The starting design was a 90-residue helical minibinder modelled against a group 1 truncated hemoglobin from Nitrospinota, which it met mainly through its third helix, with help from the fourth.

Target sequence: MDAKKSLFERVGGRAVLERVHKSFYDKLYAHPILKQFFAHKDQKEIEDQQTDFMTSNMGGGKIFTGKTPETCHRHLFITREWLDLRNALLAESLKECGIPEDLAGKWMDIQKAFERAVEKKDIGECKKRFATDEIIVAKTPGGAAGGNAASR

Starting binder sequence: MSEIRKEAIEKFRDFLLEEFKNSEKVKAEVEELIEELLEKPIEDMSDIFGGFVAFIYYGDGDDLELKVSLEKAIKAFDELIEIIKKYENQ

Modelled complex:
Amino acid sequence: MDAKKSLFERVGGRAVLERVHKSFYDKLYAHPILKQFFAHKDQKEIEDQQTDFMTSNMGGGKIFTGKTPETCHRHLFITREWLDLRNALLAESLKECGIPEDLAGKWMDIQKAFERAVEKKDIGECKKRFATDEIIVAKTPGGAAGGNAASR
Amino acid sequence: MSEIRKEAIEKFRDFLLEEFKNSEKVKAEVEELIEELLEKPIEDMSDIFGGFVAFIYYGDGDDLELKVSLEKAIKAFDELIEIIKKYENQ
């Protein structure tokens, strides 16, 4: 382990992470449901934060200085359904960017390690970041947002 | 920090040290994890634990013994969070 290249180096370093994240966030920002969680967020800024986060969590050095997954997502009603969809889009980007399947699997496992900090089972688990903040619930055809129809 | 939270975290530490007793590198990471859990508020704990899980995966995630121990650690962590929420929200 200590004598081996880090996962960060094995996937191709920062340039590869940046390409994967651009592909990934292009998909997220174009998705009619998932884009709602990114309202008024600059895509390039989010890509850079994710690249730093994954660099640090793939053994590429402790460079991430941003807010934690919980802090960034506490106001978002992100359910298991939306996380599964997000993961499917990431898997597509990993394949399209030519990441070998075994390394893509490790990448995905690391992403899933933080889902407990982000996933909500009901809207009551969401928290405002500040007093005038908005809890964001994605609107879908048919009116269900992770199974919570009471808001409509 | 409540005495119940401290006791629950220390039991979690003991569980993890036993579960990962065969890896000195993982045991060292367990001690760093526990120091952070004792220092940070409950809302940070899942992210802190996520970092521990990521450490296991980016090292050598194909080791079957480590995978089994990690599954047990994840269940124990979920129980830890439930204990803290239940007693601190009463």

Nothing was measured in the laboratory: every structure and every effect on binding described here was computed.

On helix 3 of the binder, S46 lay against target R116 and A117, while D47 hydrogen-bonded to target T68 and the backbone of E70. Binder V53 rested on target A113, binder A54 on target N57 and I110, and binder Y57 on target D109 and I110. Binder Y58 covered target L7, N57, M58 and G59. In the following loop, binder D62 formed a salt bridge with target K106, and on helix 4, F77 and D78 met target R116 by packing and charge pairing, respectively. Each mutant was made from, and compared with, the best design at that point, termed the incumbent.

The substitutions E43→Q and G51→S, both in helix 3, together appeared to impair predicted binding. Binder E43 had grazed target E70 and K127, and the neutral glutamine made similarly faint contact with target E70 and R74. Binder G51 had only brushed target N57 and F114, whereas serine hydrogen-bonded to that asparagine. The new bond may not have repaid the cost of fitting a hydroxyl into a close interface, but the two effects could not be separated. Neither substitution was kept.

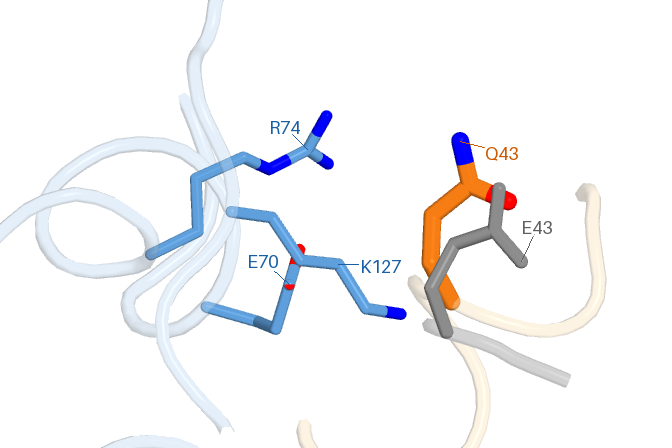
E43→Q near target E70, R74 and K127, with the old side chain in gray, the new one in orange and target residues in blue. These views use one predicted model apiece and draw its polar contacts as dashes; the text counts only contacts that most of the models share.

The D47→N mutant was predicted to bind less tightly than the incumbent. The aspartate had hydrogen-bonded to target T68 and the E70 backbone while lying against P69, but the asparagine retained only packing against T68. An amide is a weaker hydrogen-bond acceptor than a carboxylate, and in this background it apparently failed to hold that part of the target. The substitution was set aside.

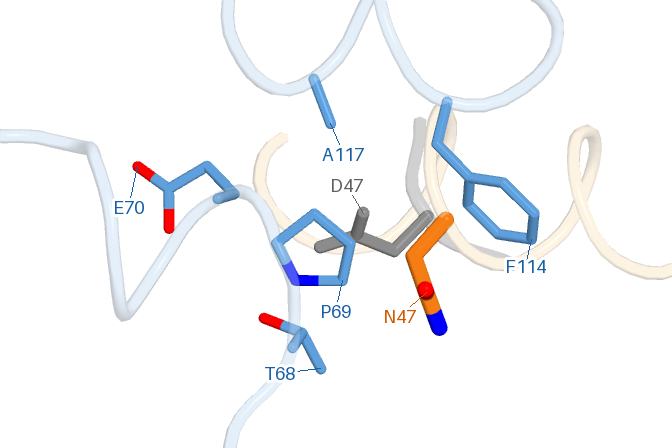
D47→N with target T68, P69, E70, F114 and A117.

The computed effect of V53→F on binding was detrimental. Both side chains sat against target A113, so the aromatic ring found no additional partner, although binder Y57 gained a hydrogen bond to target D109. The contacts did not explain the loss; possibly the extra bulk disturbed the spacing between the helices. Valine was retained.

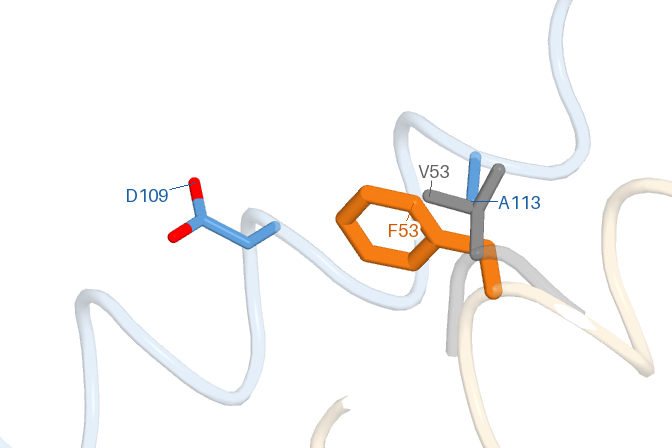
V53→F with target D109 and A113.

D44→Q appeared to improve predicted binding. Neither residue at this helix 3 position touched the target consistently, and the visible change was nearby, where binder D47 now lay against target E70 despite their like charges. Removing a negative charge may have eased the approach to that glutamate, and glutamine also suits a helix better than aspartate does. Any such effect was indirect. This mutant became the incumbent.

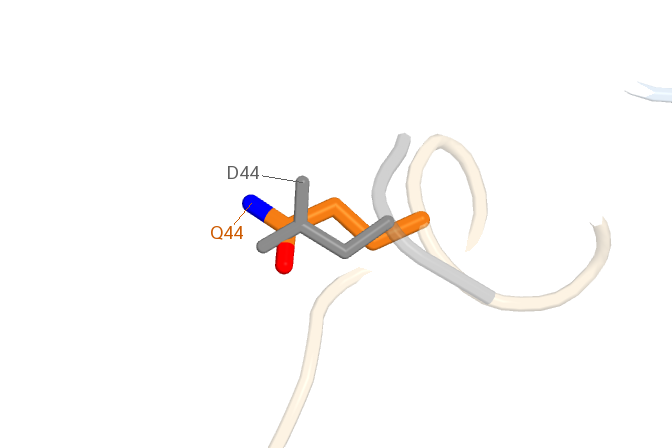
D44→Q, with no target residue close enough to be drawn.

The A54→F mutant was expected to bind far less tightly than the incumbent. The alanine methyl group had fitted against target N57 and I110, and with phenylalanine in its place no reliable complex could be modelled. The ring was probably too large for a spot where the two proteins came so close. The substitution was discarded.

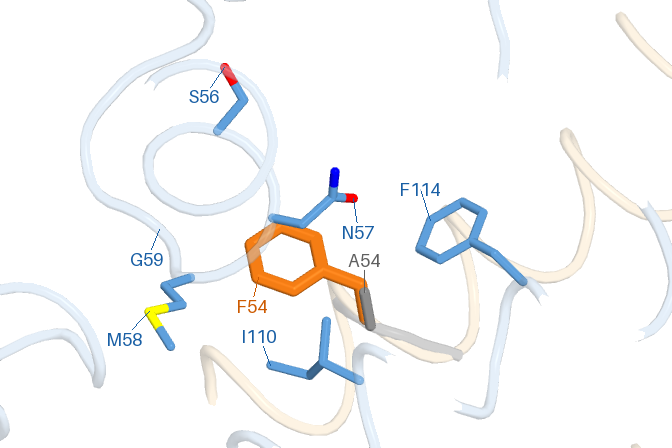
A54→F, laid onto the pose of the earlier design, with target S56, N57, M58, G59, I110 and F114.

The predicted effect of A54→S was strongly detrimental. Serine stayed against target N57 and hydrogen-bonded to it, but lost contact with target I110. Elsewhere, binder E43 settled against target E70 and binder Y57 bonded to target D109, without rescuing the mutant. Since serine is scarcely larger than alanine, the result suggested that this position needed nonpolar character as well as small size. Alanine remained.

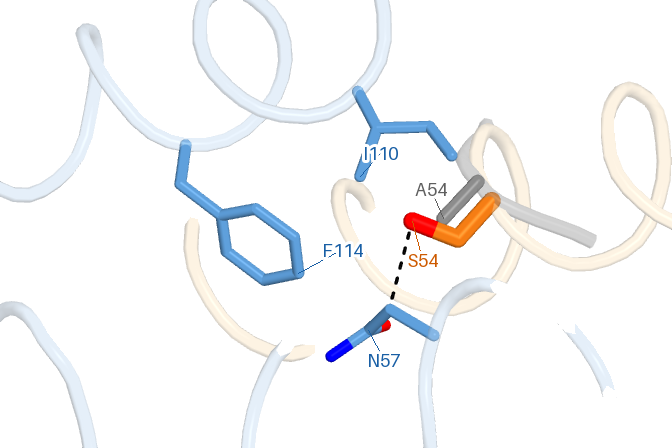
A54→S with target N57, I110 and F114.

D47→N combined with I74→G appeared to strengthen modelled binding. This time the asparagine preserved the hydrogen bonds to target T68 and the E70 backbone, while removing the like-charge pairing with E70. In helix 4, binder I74 had only skimmed target R116, but glycine accepted a hydrogen bond from it through the backbone, perhaps because the bulky side chain no longer stood in the way. Binder Q44 also gained hydrogen bonds to target T68 and E70, and binder D60 formed a salt bridge with target K4. D47→N alone had been unfavorable before Q44 was present, so the gain could have come from the glycine, the altered background or their combination. Both substitutions were carried forward.

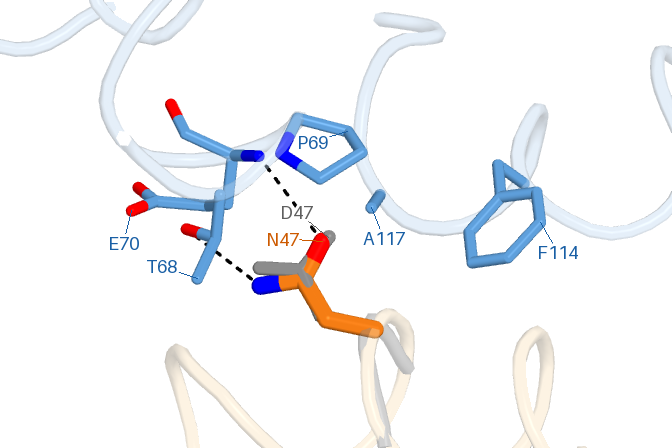
D47→N with target T68, P69, E70, F114 and A117.

The mutant carrying E43→R and G50→M was predicted to bind much more weakly than the incumbent, and its placement on the target was uncertain. Binder E43 had by then formed a salt bridge with target K127, which arginine would have replaced with a pairing of positive charges. Binder G50 had lain just within reach of target A113 and F114, probably leaving little room for methionine. Either repulsion or crowding could have been responsible, and neither substitution was kept.

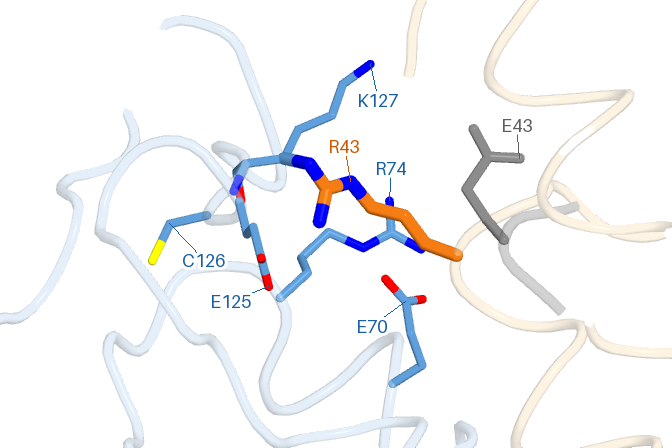
E43→R with target E70, R74, E125, C126 and K127.

The computed effect of S46→A was favorable. Both residues lay against target R116 and A117, so the contacts themselves did not account for the gain. The serine had made no hydrogen bond to the target, and a methyl group was plausibly a better match for A117 and the aliphatic stem of R116. Alanine also tends to stabilize helices. This mutant became the incumbent.

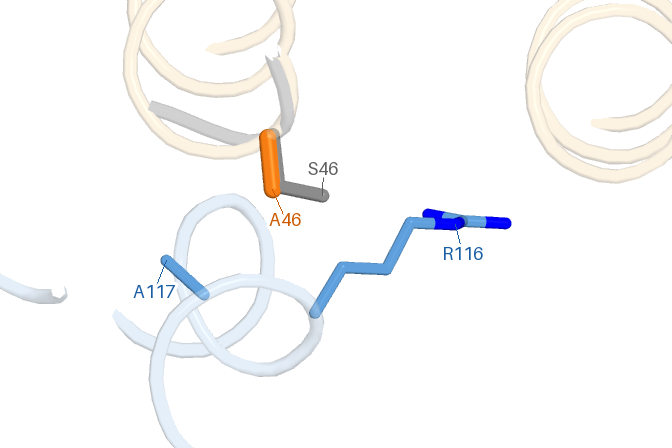
S46→A with target R116 and A117.

A54→S, made in this newer background, appeared to impair predicted binding severely. The alanine now touched target N57, I110 and F114. Serine again hydrogen-bonded to the asparagine and this time stayed against I110, but lost F114. In both serine mutants, a polar bond was gained while a hydrophobic partner was lost, consistent with a site that tolerated a hydroxyl poorly. The incumbent was unchanged.

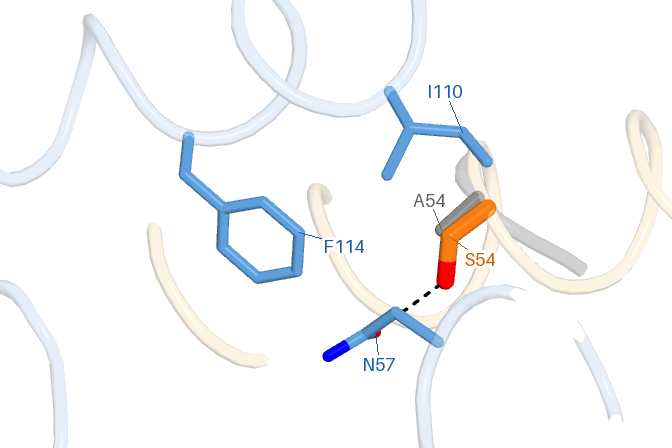
A54→S with target N57, I110 and F114.

The mutant with A46→D and D78→E was expected to bind far less tightly than the incumbent, and yielded no dependable model of the complex. Aspartate would have put a charge where binder A46 sat snugly against target R116 and A117, a likely cost even with an arginine nearby. Glutamate kept the charge of binder D78 but lengthened the side chain, which might have misaligned its salt bridge with target R116. The loss could not be assigned to either, and both were dropped.

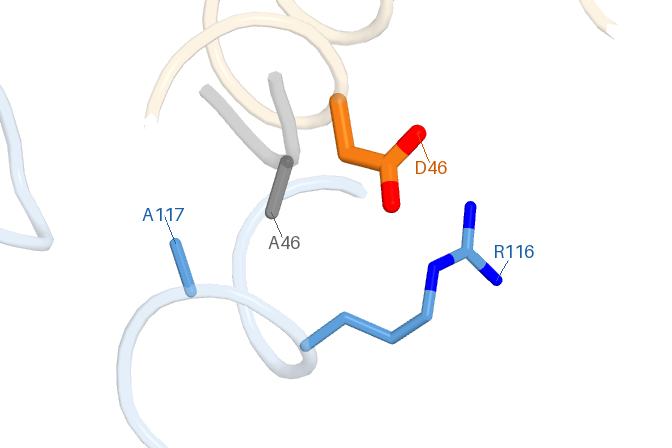
A46→D with target R116 and A117.

The predicted effect of Q44→W together with F49→Q was strongly detrimental, and no well-defined binding mode emerged. Binder Q44 had been hydrogen-bonding to target T68, E70 and T71, a network that a bulky indole was unlikely to reproduce. Binder F49 had made only glancing contact with target R116, but a polar replacement might have loosened the binder's own hydrophobic packing. Their contributions were not resolved, and neither was retained.

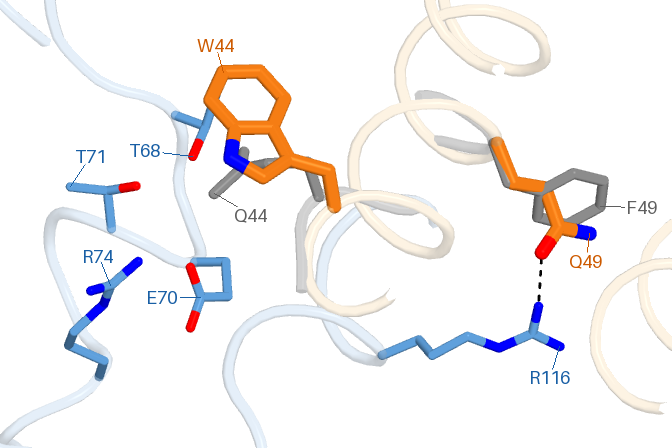
Q44→W and F49→Q with target T68, E70, T71, R74 and R116.

Y58→A appeared to improve modelled binding. The tyrosine, at the end of binder helix 3, had spread across target L7, N57, M58 and G59, whereas alanine touched only target M58. A smaller footprint did not in itself explain the gain. One possibility was that the ring had propped this end of the helix away from the target, and that its removal allowed better seating. This mutant became the incumbent.

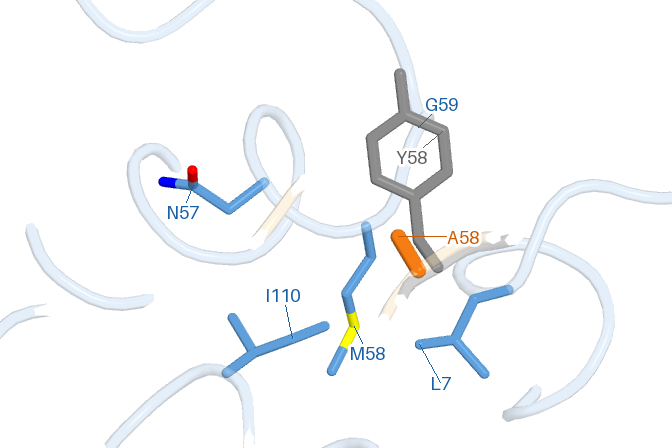
Y58→A with target L7, N57, M58, G59 and I110.

The mutant combining A54→F and K67→R was predicted to bind far more weakly than the incumbent, and could not be placed reliably on the target. Binder A54 had been nestled among target N57, I110 and F114, while K67 in helix 4 had formed a salt bridge with target D109. Arginine could in principle have preserved that pairing. Because A54→F alone had caused a large loss earlier, crowding there was the likelier cause, although K67→R was not tested separately. Both were discarded.

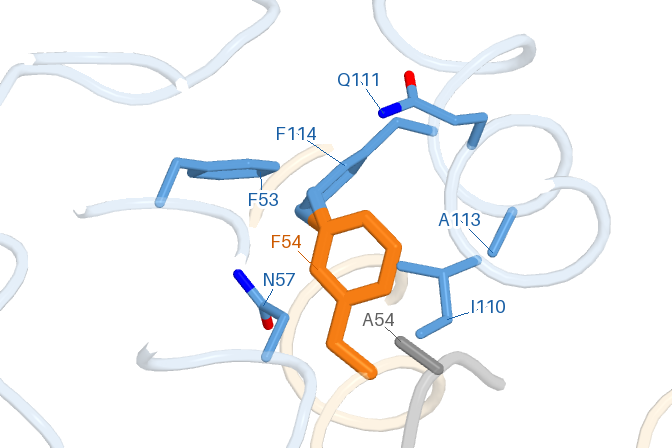
A54→F with target F53, N57, I110, Q111, A113 and F114.

The computed effect of E43→S was neutral. The salt bridge to target K127 disappeared and the serine merely brushed target E70, suggesting that this charge pair contributed little, as is common for salt bridges exposed to solvent. The incumbent, with its glutamate, was retained.

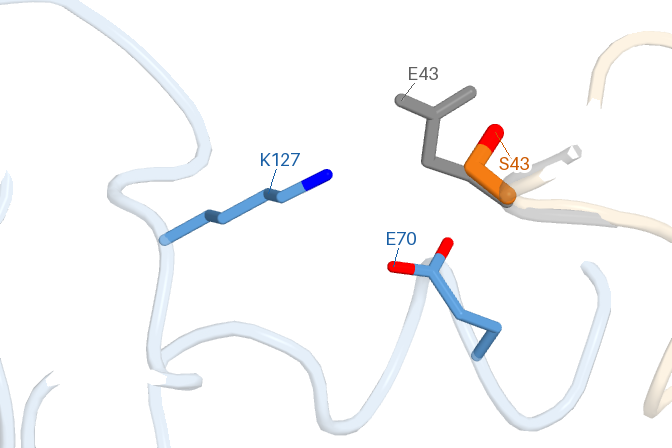
E43→S with target E70 and K127.

The best design overall carried D44→Q, S46→A, D47→N, Y58→A and I74→G. Its interface was modelled with confidence, and it was predicted to bind far better than the starting design.

Final binder sequence: MSEIRKEAIEKFRDFLLEEFKNSEKVKAEVEELIEELLEKPIEQMANIFGGFVAFIYAGDGDDLELKVSLEKAGKAFDELIEIIKKYENQ

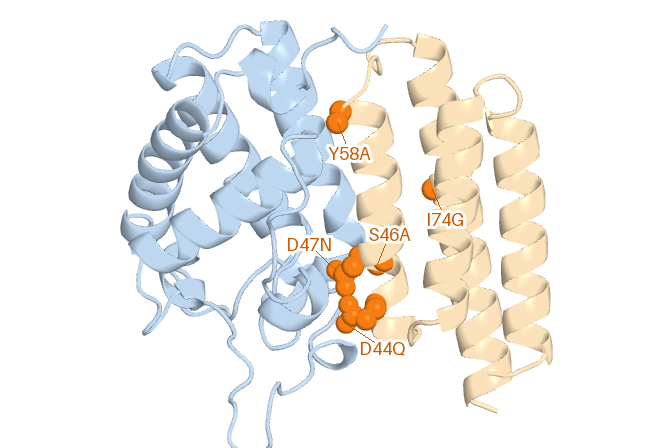
The final complex, with the target in pale blue, the binder in pale orange and side chains that differ from the start as orange spheres.

Overall, the predictions favored a binder whose third helix presented small, nonpolar side chains to the target. Binder position 54 was the clearest case, with alanine against target N57, I110 and F114 far outperforming both serine and phenylalanine. Alanine was also preferred at position 46, facing target R116 and A117, and at position 58, facing target M58, while valine was preferred to phenylalanine at position 53, over target A113.

Around this center, the predictions favored polar partners. The neutral amides of binder Q44 and N47 served the target's T68 to T71 segment, although asparagine was adopted only alongside Q44 and G74. Target R116 was held by the binder's G74 backbone, F77 ring and D78 carboxylate. Binder K67 paired with target D109, and the backbones of binder Y57 and G59 bonded to target K106, though the individual worth of these contacts was not established. The negative charge at binder position 43 appeared dispensable. The predictions argued against added bulk at binder positions 53 and 54 and against trading nonpolar contact for a hydrogen bond at 54. Less certainly, since each was tested only in a pair, they disfavored side chains at binder positions 50 and 51, a charge at 46 and a large aromatic residue at 44.